Redesigning a minibinder against a Lachnospiraceae N-acetyltransferase

A tryptophan, with its broad indole ring, projected from a helix of the target, a RimJ/RimL family protein N-acetyltransferase from Lachnospiraceae. The site also took in a loop bearing adjacent phenylalanines and several strands with polar and charged side chains. The starting design was a helical minibinder of 76 residues.

Target sequence: MNHNFVAENDKIRIKPMTDEESEQYRLLRNRKDNAPFFFTSITITKEMQRKWFEKYLCDDSQLMFSIYEKATDAFIGGVSIYGVNTKKGEAEVGRIIIDKEIASGKYYGAQSIELVSEVAKNELGLKSLYASIYSSNIPSLKAFRDAGYKDEEIKDNITKVRIEL

Starting binder: GFTLDDADLGAYGRIVEAQLDILENSGDSSEQFKALAELDRVLAVLMRAERDAPPPNKRLDALIQKTKEIIVNHMP

Predicted complex (target, then binder):
Amino acid sequence: MNHNFVAENDKIRIKPMTDEESEQYRLLRNRKDNAPFFFTSITITKEMQRKWFEKYLCDDSQLMFSIYEKATDAFIGGVSIYGVNTKKGEAEVGRIIIDKEIASGKYYGAQSIELVSEVAKNELGLKSLYASIYSSNIPSLKAFRDAGYKDEEIKDNITKVRIEL
Amino acid sequence: GFTLDDADLGAYGRIVEAQLDILENSGDSSEQFKALAELDRVLAVLMRAERDAPPPNKRLDALIQKTKEIIVNHMP
């Protein structure tokens, strides 16, 4: 959706993803070291990203955020709140891409998850957030657990985590 | 090379539709992840057929684009 939510800590800030930043996000997502392993058959083209972004702007159940490192003012990735269900007061967090060349060892994944959780609580009034992650994806599980998410269910190599806001 | 006839494309089309139904209607994260993995495998087969069969095939191309769109729209 077209939104205006921002959040920051002392190291990073998140802001609404622009069309231009969606191209930077696409490049990061297409790198082999950033792609989910089960998407090895797909390379996201500029046309695919533009069509997705146009549809996204009209979809009130999704928010995309660009992530910036404050010290350098550099774009370092993106994160999403999606599947927003205002009736249940919950949404999913995911589509987390952090540029490993810039951000390795700086824990920006967990910090980005914390910041979008704050937006969900303070701006969207949501009661909880969840994520579903391959149990073998240890870095992602660590980032969510460090951000205060707790295991809710483990089934067929998928760990579902949740935070109460 | 590797080719898919109309019966093959029909069968893959039904598989793609079945996985989309899971993604849209299942509340089970494990089932949704399995559906995405299956779509990725189907996409690999369809793209191999496209690569190996140079004459344009509108039905194959449409199924490839549909499968890509479903994956992009539902990936976590």

All structures and outcomes described here were predicted, and none was measured. Each variant was made from, and compared with, the best design so far, called the template.

1. The replacement I64→E put a charge on binder helix 3, where the isoleucine had no steady contact with the target. The variant ranked about level with the template and was not kept. The glutamate found no lasting partner either, which probably explained the indifference.

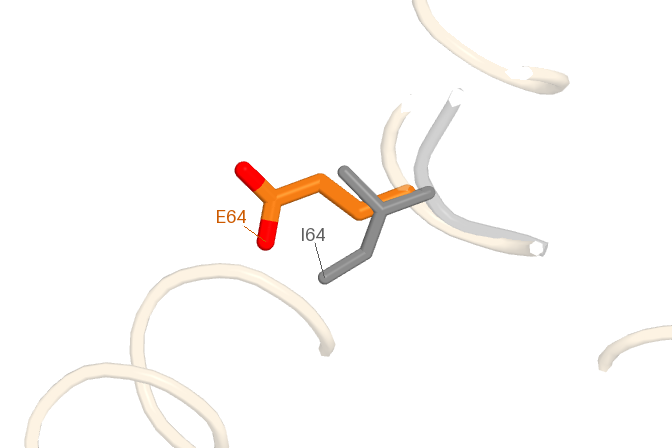
Close-up of I64→E, with the old side chain gray and the new one orange; target residues, blue in close-ups, are too distant to appear here. These views use one predicted model apiece and draw its polar contacts as dashes; the text counts only contacts that most of the models share.

2. In D28→L/S29→N/K34→Y, every original residue had a polar partner: D28 formed a salt bridge with target K155, S29 a hydrogen bond with target S132, and K34 a salt bridge with target D156. This variant ranked far lower and was discarded. It could not be placed reliably on the target. Removing neighboring polar links together may have unmoored this end of the interface, although no single replacement could be blamed.

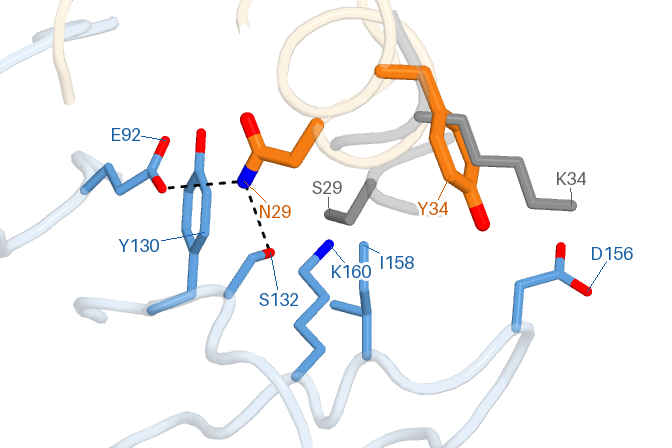
S29→N and K34→Y, shown with target residues including S132, D156 and I158.

3. L36→M/L43→N altered helix 2, where L36 had rested against target F38 and L43 against target S41 and I42. The ranking hardly moved, and the template stayed. M36 leaned on target F39 instead, while N43 hydrogen-bonded to the side chain and backbone of target S41. The new contacts appeared to be a roughly even trade for the old.

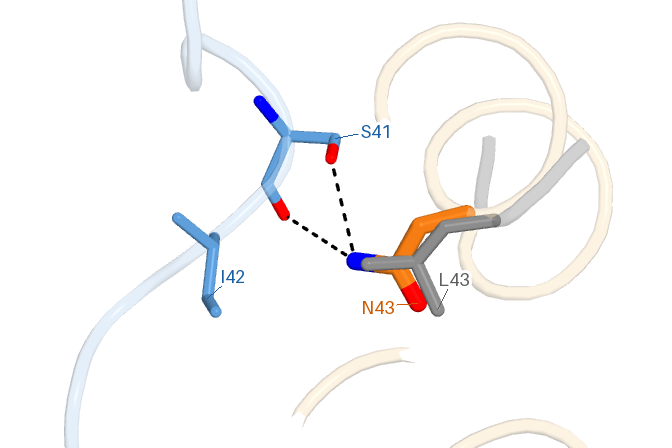
L43→N beside target S41 and I42.

4. G10→A/D40→Q changed a helix 1 glycine with no steady target contact and a helix 2 aspartate that touched target F39 and hydrogen-bonded to target S41. The result ranked about the same and was not carried forward. Q40 still met target F39 but lost the hydrogen bonds, and A10 stayed out of contact. Elsewhere, gains such as binder V72 against target I42 may have offset the losses.

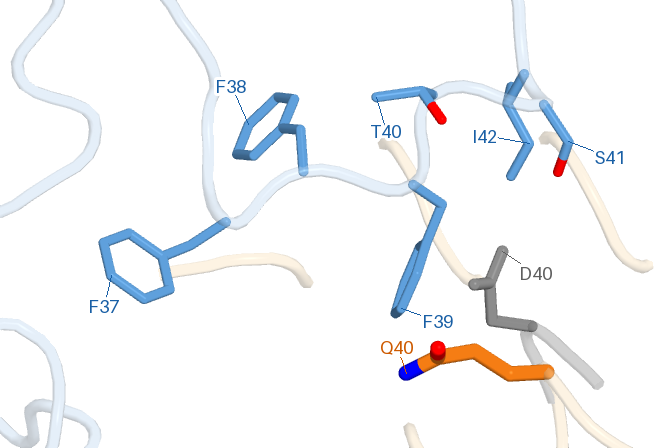
D40→Q alongside the target segment from F37 to I42.

5. V72→L lengthened a hydrophobic side chain on helix 3 that lay against target W52. The variant ranked higher and became the template. L72 retained the tryptophan contact and also reached target I44 and M48, while binder D40 gained a hydrogen bond to target T40. The extra reach of leucine probably filled this nonpolar patch more completely.

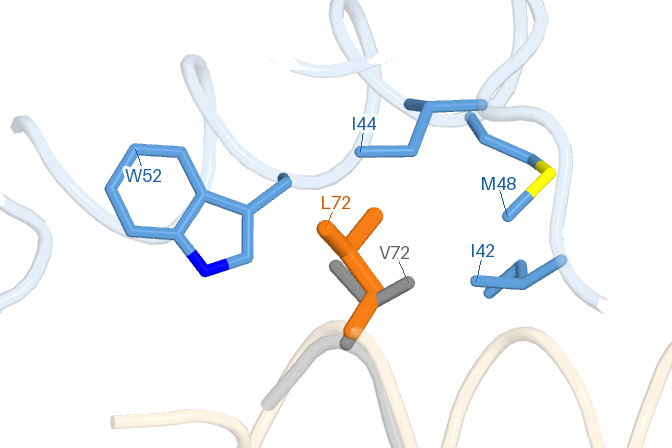
V72→L among target I42, I44, M48 and W52.

6. D28→P/D40→N/L72→G involved the salt bridge to target K155, the hydrogen bonds to target T40 and S41, and the nonpolar contact with target I44, M48 and W52. It ranked far lower, leaving the template in place. No dependable bound arrangement emerged. Glycine offers no side chain and tends to weaken helices, and proline cannot form a salt bridge, but the individual effects could not be separated.

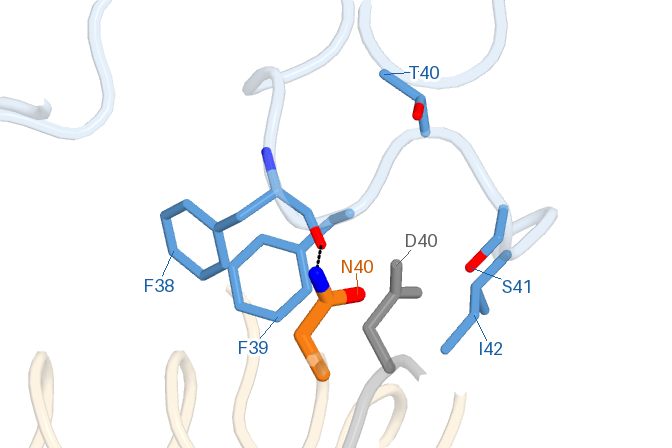
D40→N with the target loop from F38 to I42.

7. S30→E/L36→K introduced charges into helix 2. In the template, S30 touched target K155 and hydrogen-bonded to target D156, while L36 now lay against target F39. The pair ranked far lower and was dropped. E30 hydrogen-bonded to the target backbone from D156 to I158, but K36 only grazed target Y134, and binder S29 and F33 both lost target S132. The new bonds apparently did not repay the disturbed neighbors and the missing leucine contact.

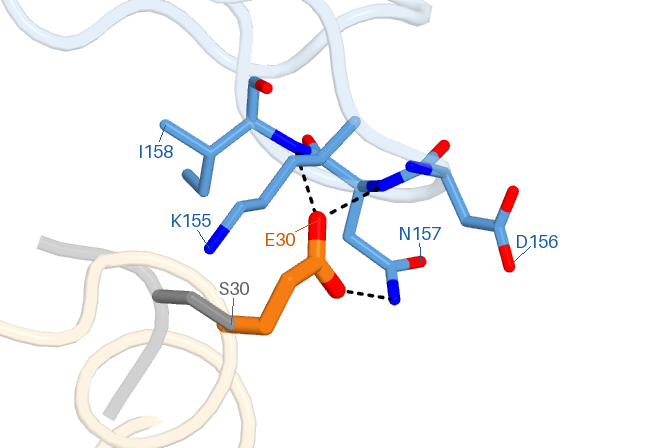
S30→E next to target K155, D156, N157 and I158.

8. D28→S/D40→E replaced the aspartate paired with target K155 and the one bonded to target T40 and S41. The variant ranked lower and was set aside. S28 had no steady partner, and E40 touched target F38 and bonded to S41 but no longer to T40. Binder L43 and I71 also lost contacts with that loop. Either the missing salt bridge or a looser fit at the loop could have been responsible.

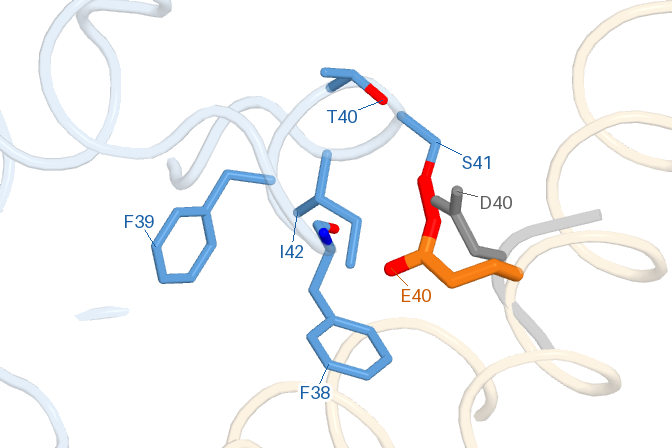
D40→E facing target F38, F39, T40, S41 and I42.

9. A11→E/D40→M/M75→L combined a position away from the interface, the aspartate at the target loop, and a tail methionine that touched target R29 and F39. This combination also ranked lower, so the template stood. E11 made no steady contact. L75 exchanged target F39 for F38 and kept its backbone bond to target R95, while M40 met target F39 and I42 without hydrogen bonding. Since glutamine at position 40 had shed those bonds without penalty, the loss of target F39 by binder positions 71 and 75 may also have mattered.

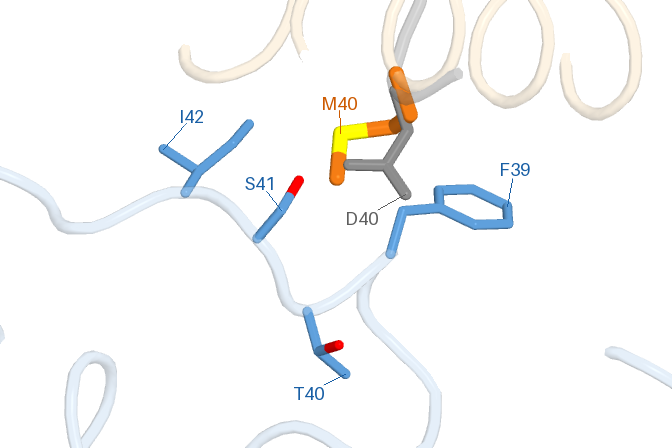
D40→M with target F39, T40, S41 and I42.

10. I64→E/K68→I returned to helix 3, where I64 had no steady partner and K68 lay against target I42 and M48. Ranking higher, this variant became the template. The binder shifted: E64, I68 and M47 all met target M48, Q65 reached target K51, and E69 reached target W52, although K34 lost its salt bridge to target D156. Isoleucine plausibly suited the nonpolar surface better than lysine. I64→E alone had been neutral, but on an earlier template, so a contribution from it remained possible.

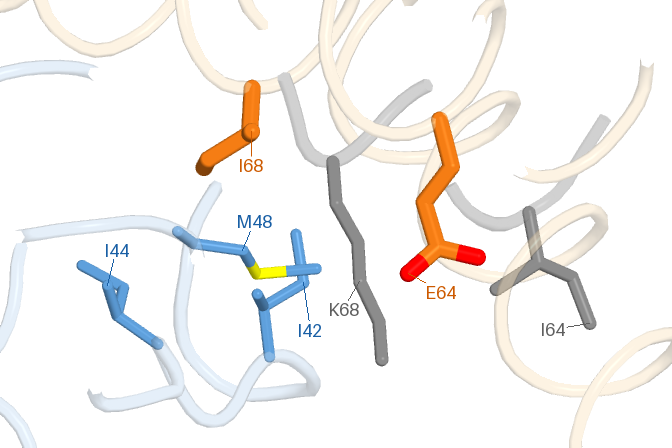
K68→I and I64→E near target I42, I44 and M48.

11. N73→D exchanged an amide for a carboxylate on helix 3. The asparagine had hydrogen-bonded to target W52 and Q62 and, through its backbone, to target R95. The variant ranked lower and was not retained. D73 preserved those bonds but sat close to target D59, suggesting that repulsion between like charges was the cost.

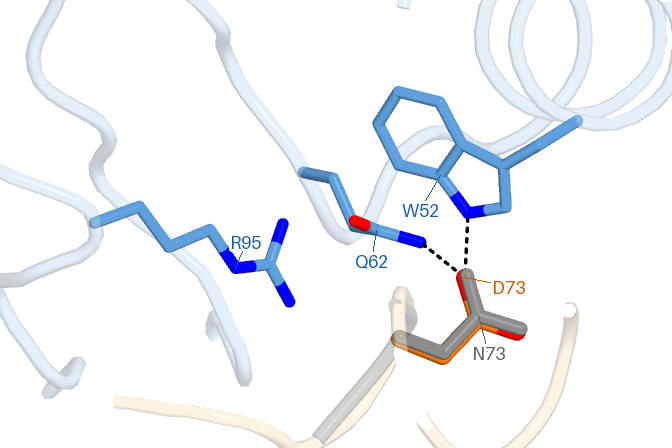
N73→D with target W52, Q62 and R95.

12. N73→H put an imidazole ring in place of the same asparagine, the partner of target W52, Q62 and R95. It too ranked lower than the template, which was kept. H73 held target Q62 and R95 but lost the bond to W52. Binder K34 regained its salt bridge, whereas M47 and E64 parted from target M48, and Q65 from target K51. The bulkier ring probably disturbed the seating of helix 3.

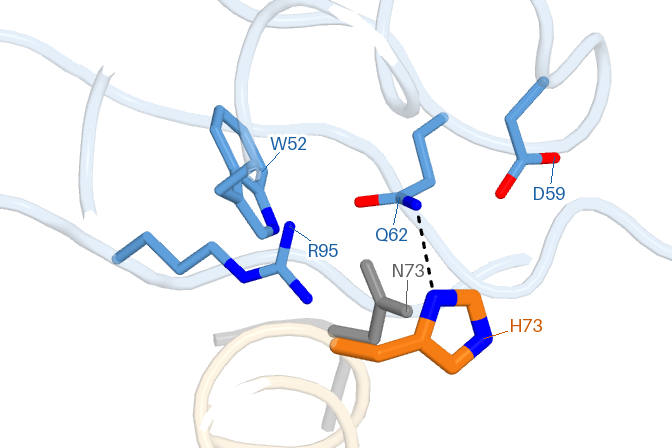
N73→H amid target W52, D59, Q62 and R95.

13. P76→V changed the binder's terminal residue, which only brushed target Y82, E92, G94, R95 and S132. The variant ranked far lower and was discarded. Valine made similarly faint contacts, while binder E64 lost target M48 and binder E69 lost target W52. The local contacts did not explain so large a fall, though the proline ring may have restrained the tail.

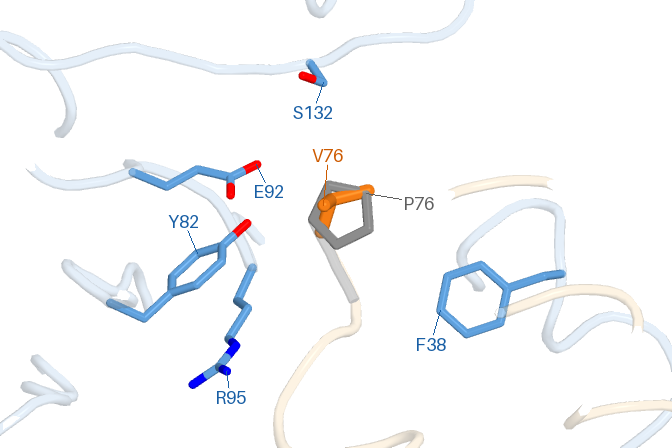
P76→V with target F38, Y82, E92, R95 and S132.

14. In I15→V/Q32→R/M47→N, only the methionine had been in steady contact, against target I42 and M48. The variant ranked higher and was adopted as the template. R32 formed a salt bridge with target E92, N47 touched target I42, and V15 stayed clear of the interface. Binder D40 gained hydrogen bonds to the backbone of target F39 and T40, while binder E64 lost target M48. The new charge pair was a plausible contributor, but no replacement was tested alone.

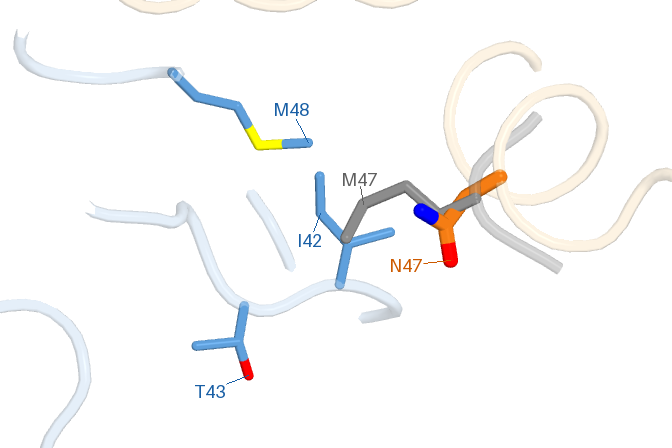
M47→N beside target I42, T43 and M48.

15. D8→E lengthened an acidic side chain on helix 1 that had no steady target contact. The rank was essentially unchanged, and the template remained. E8 likewise found no partner, and although some contacts around the target loop rearranged, a conservative replacement outside the interface probably mattered little.

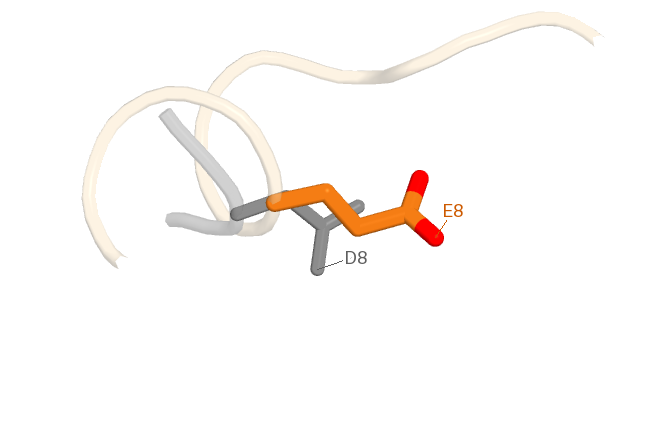
D8→E, with no target residue near enough to be drawn.

The best design was variant 14, which carried I15→V/Q32→R/M47→N/I64→E/K68→I/V72→L. It ranked far higher than the starting binder, and its interface was predicted with confidence.

Final binder: GFTLDDADLGAYGRVVEAQLDILENSGDSSERFKALAELDRVLAVLNRAERDAPPPNKRLDALEQKTIEIILNHMP

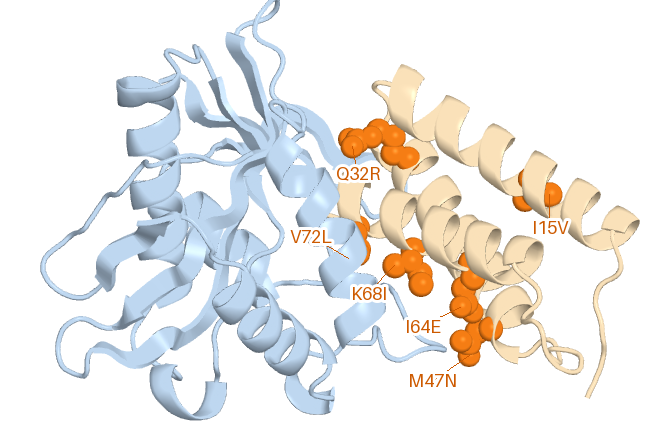
The final complex, with the target pale blue, the binder pale orange, and side chains that differ from the start as orange spheres.

The predictions favored substantial aliphatic side chains on helix 3, facing target I42, I44, M48 and W52. Leucine at binder position 72 was the only improvement shown in isolation, and isoleucine at 68 fitted the same pattern. Beside them, binder E69 paired with target K55, and a neutral asparagine at 73 bonded to target W52 and Q62. Binder L36, L43, I71, M75 and P76 covered target F38 and F39, while binder D40 hydrogen-bonded to their loop. Toward the strands, binder F33 lay against target Y134 and I158, surrounded by polar links from binder to target: D28 to K155, S29 to S132, S30 to D156 and R32 to E92.

The predictions disfavored aspartate or histidine at binder position 73 and, strongly, valine in place of the terminal proline. On the less direct evidence of combined replacements, they also argued against removing the acid at 28, placing charges at 30 and 36 together, or stripping the side chain from 72. At position 40, glutamine was tolerated, but no variant lacking the aspartate ranked higher.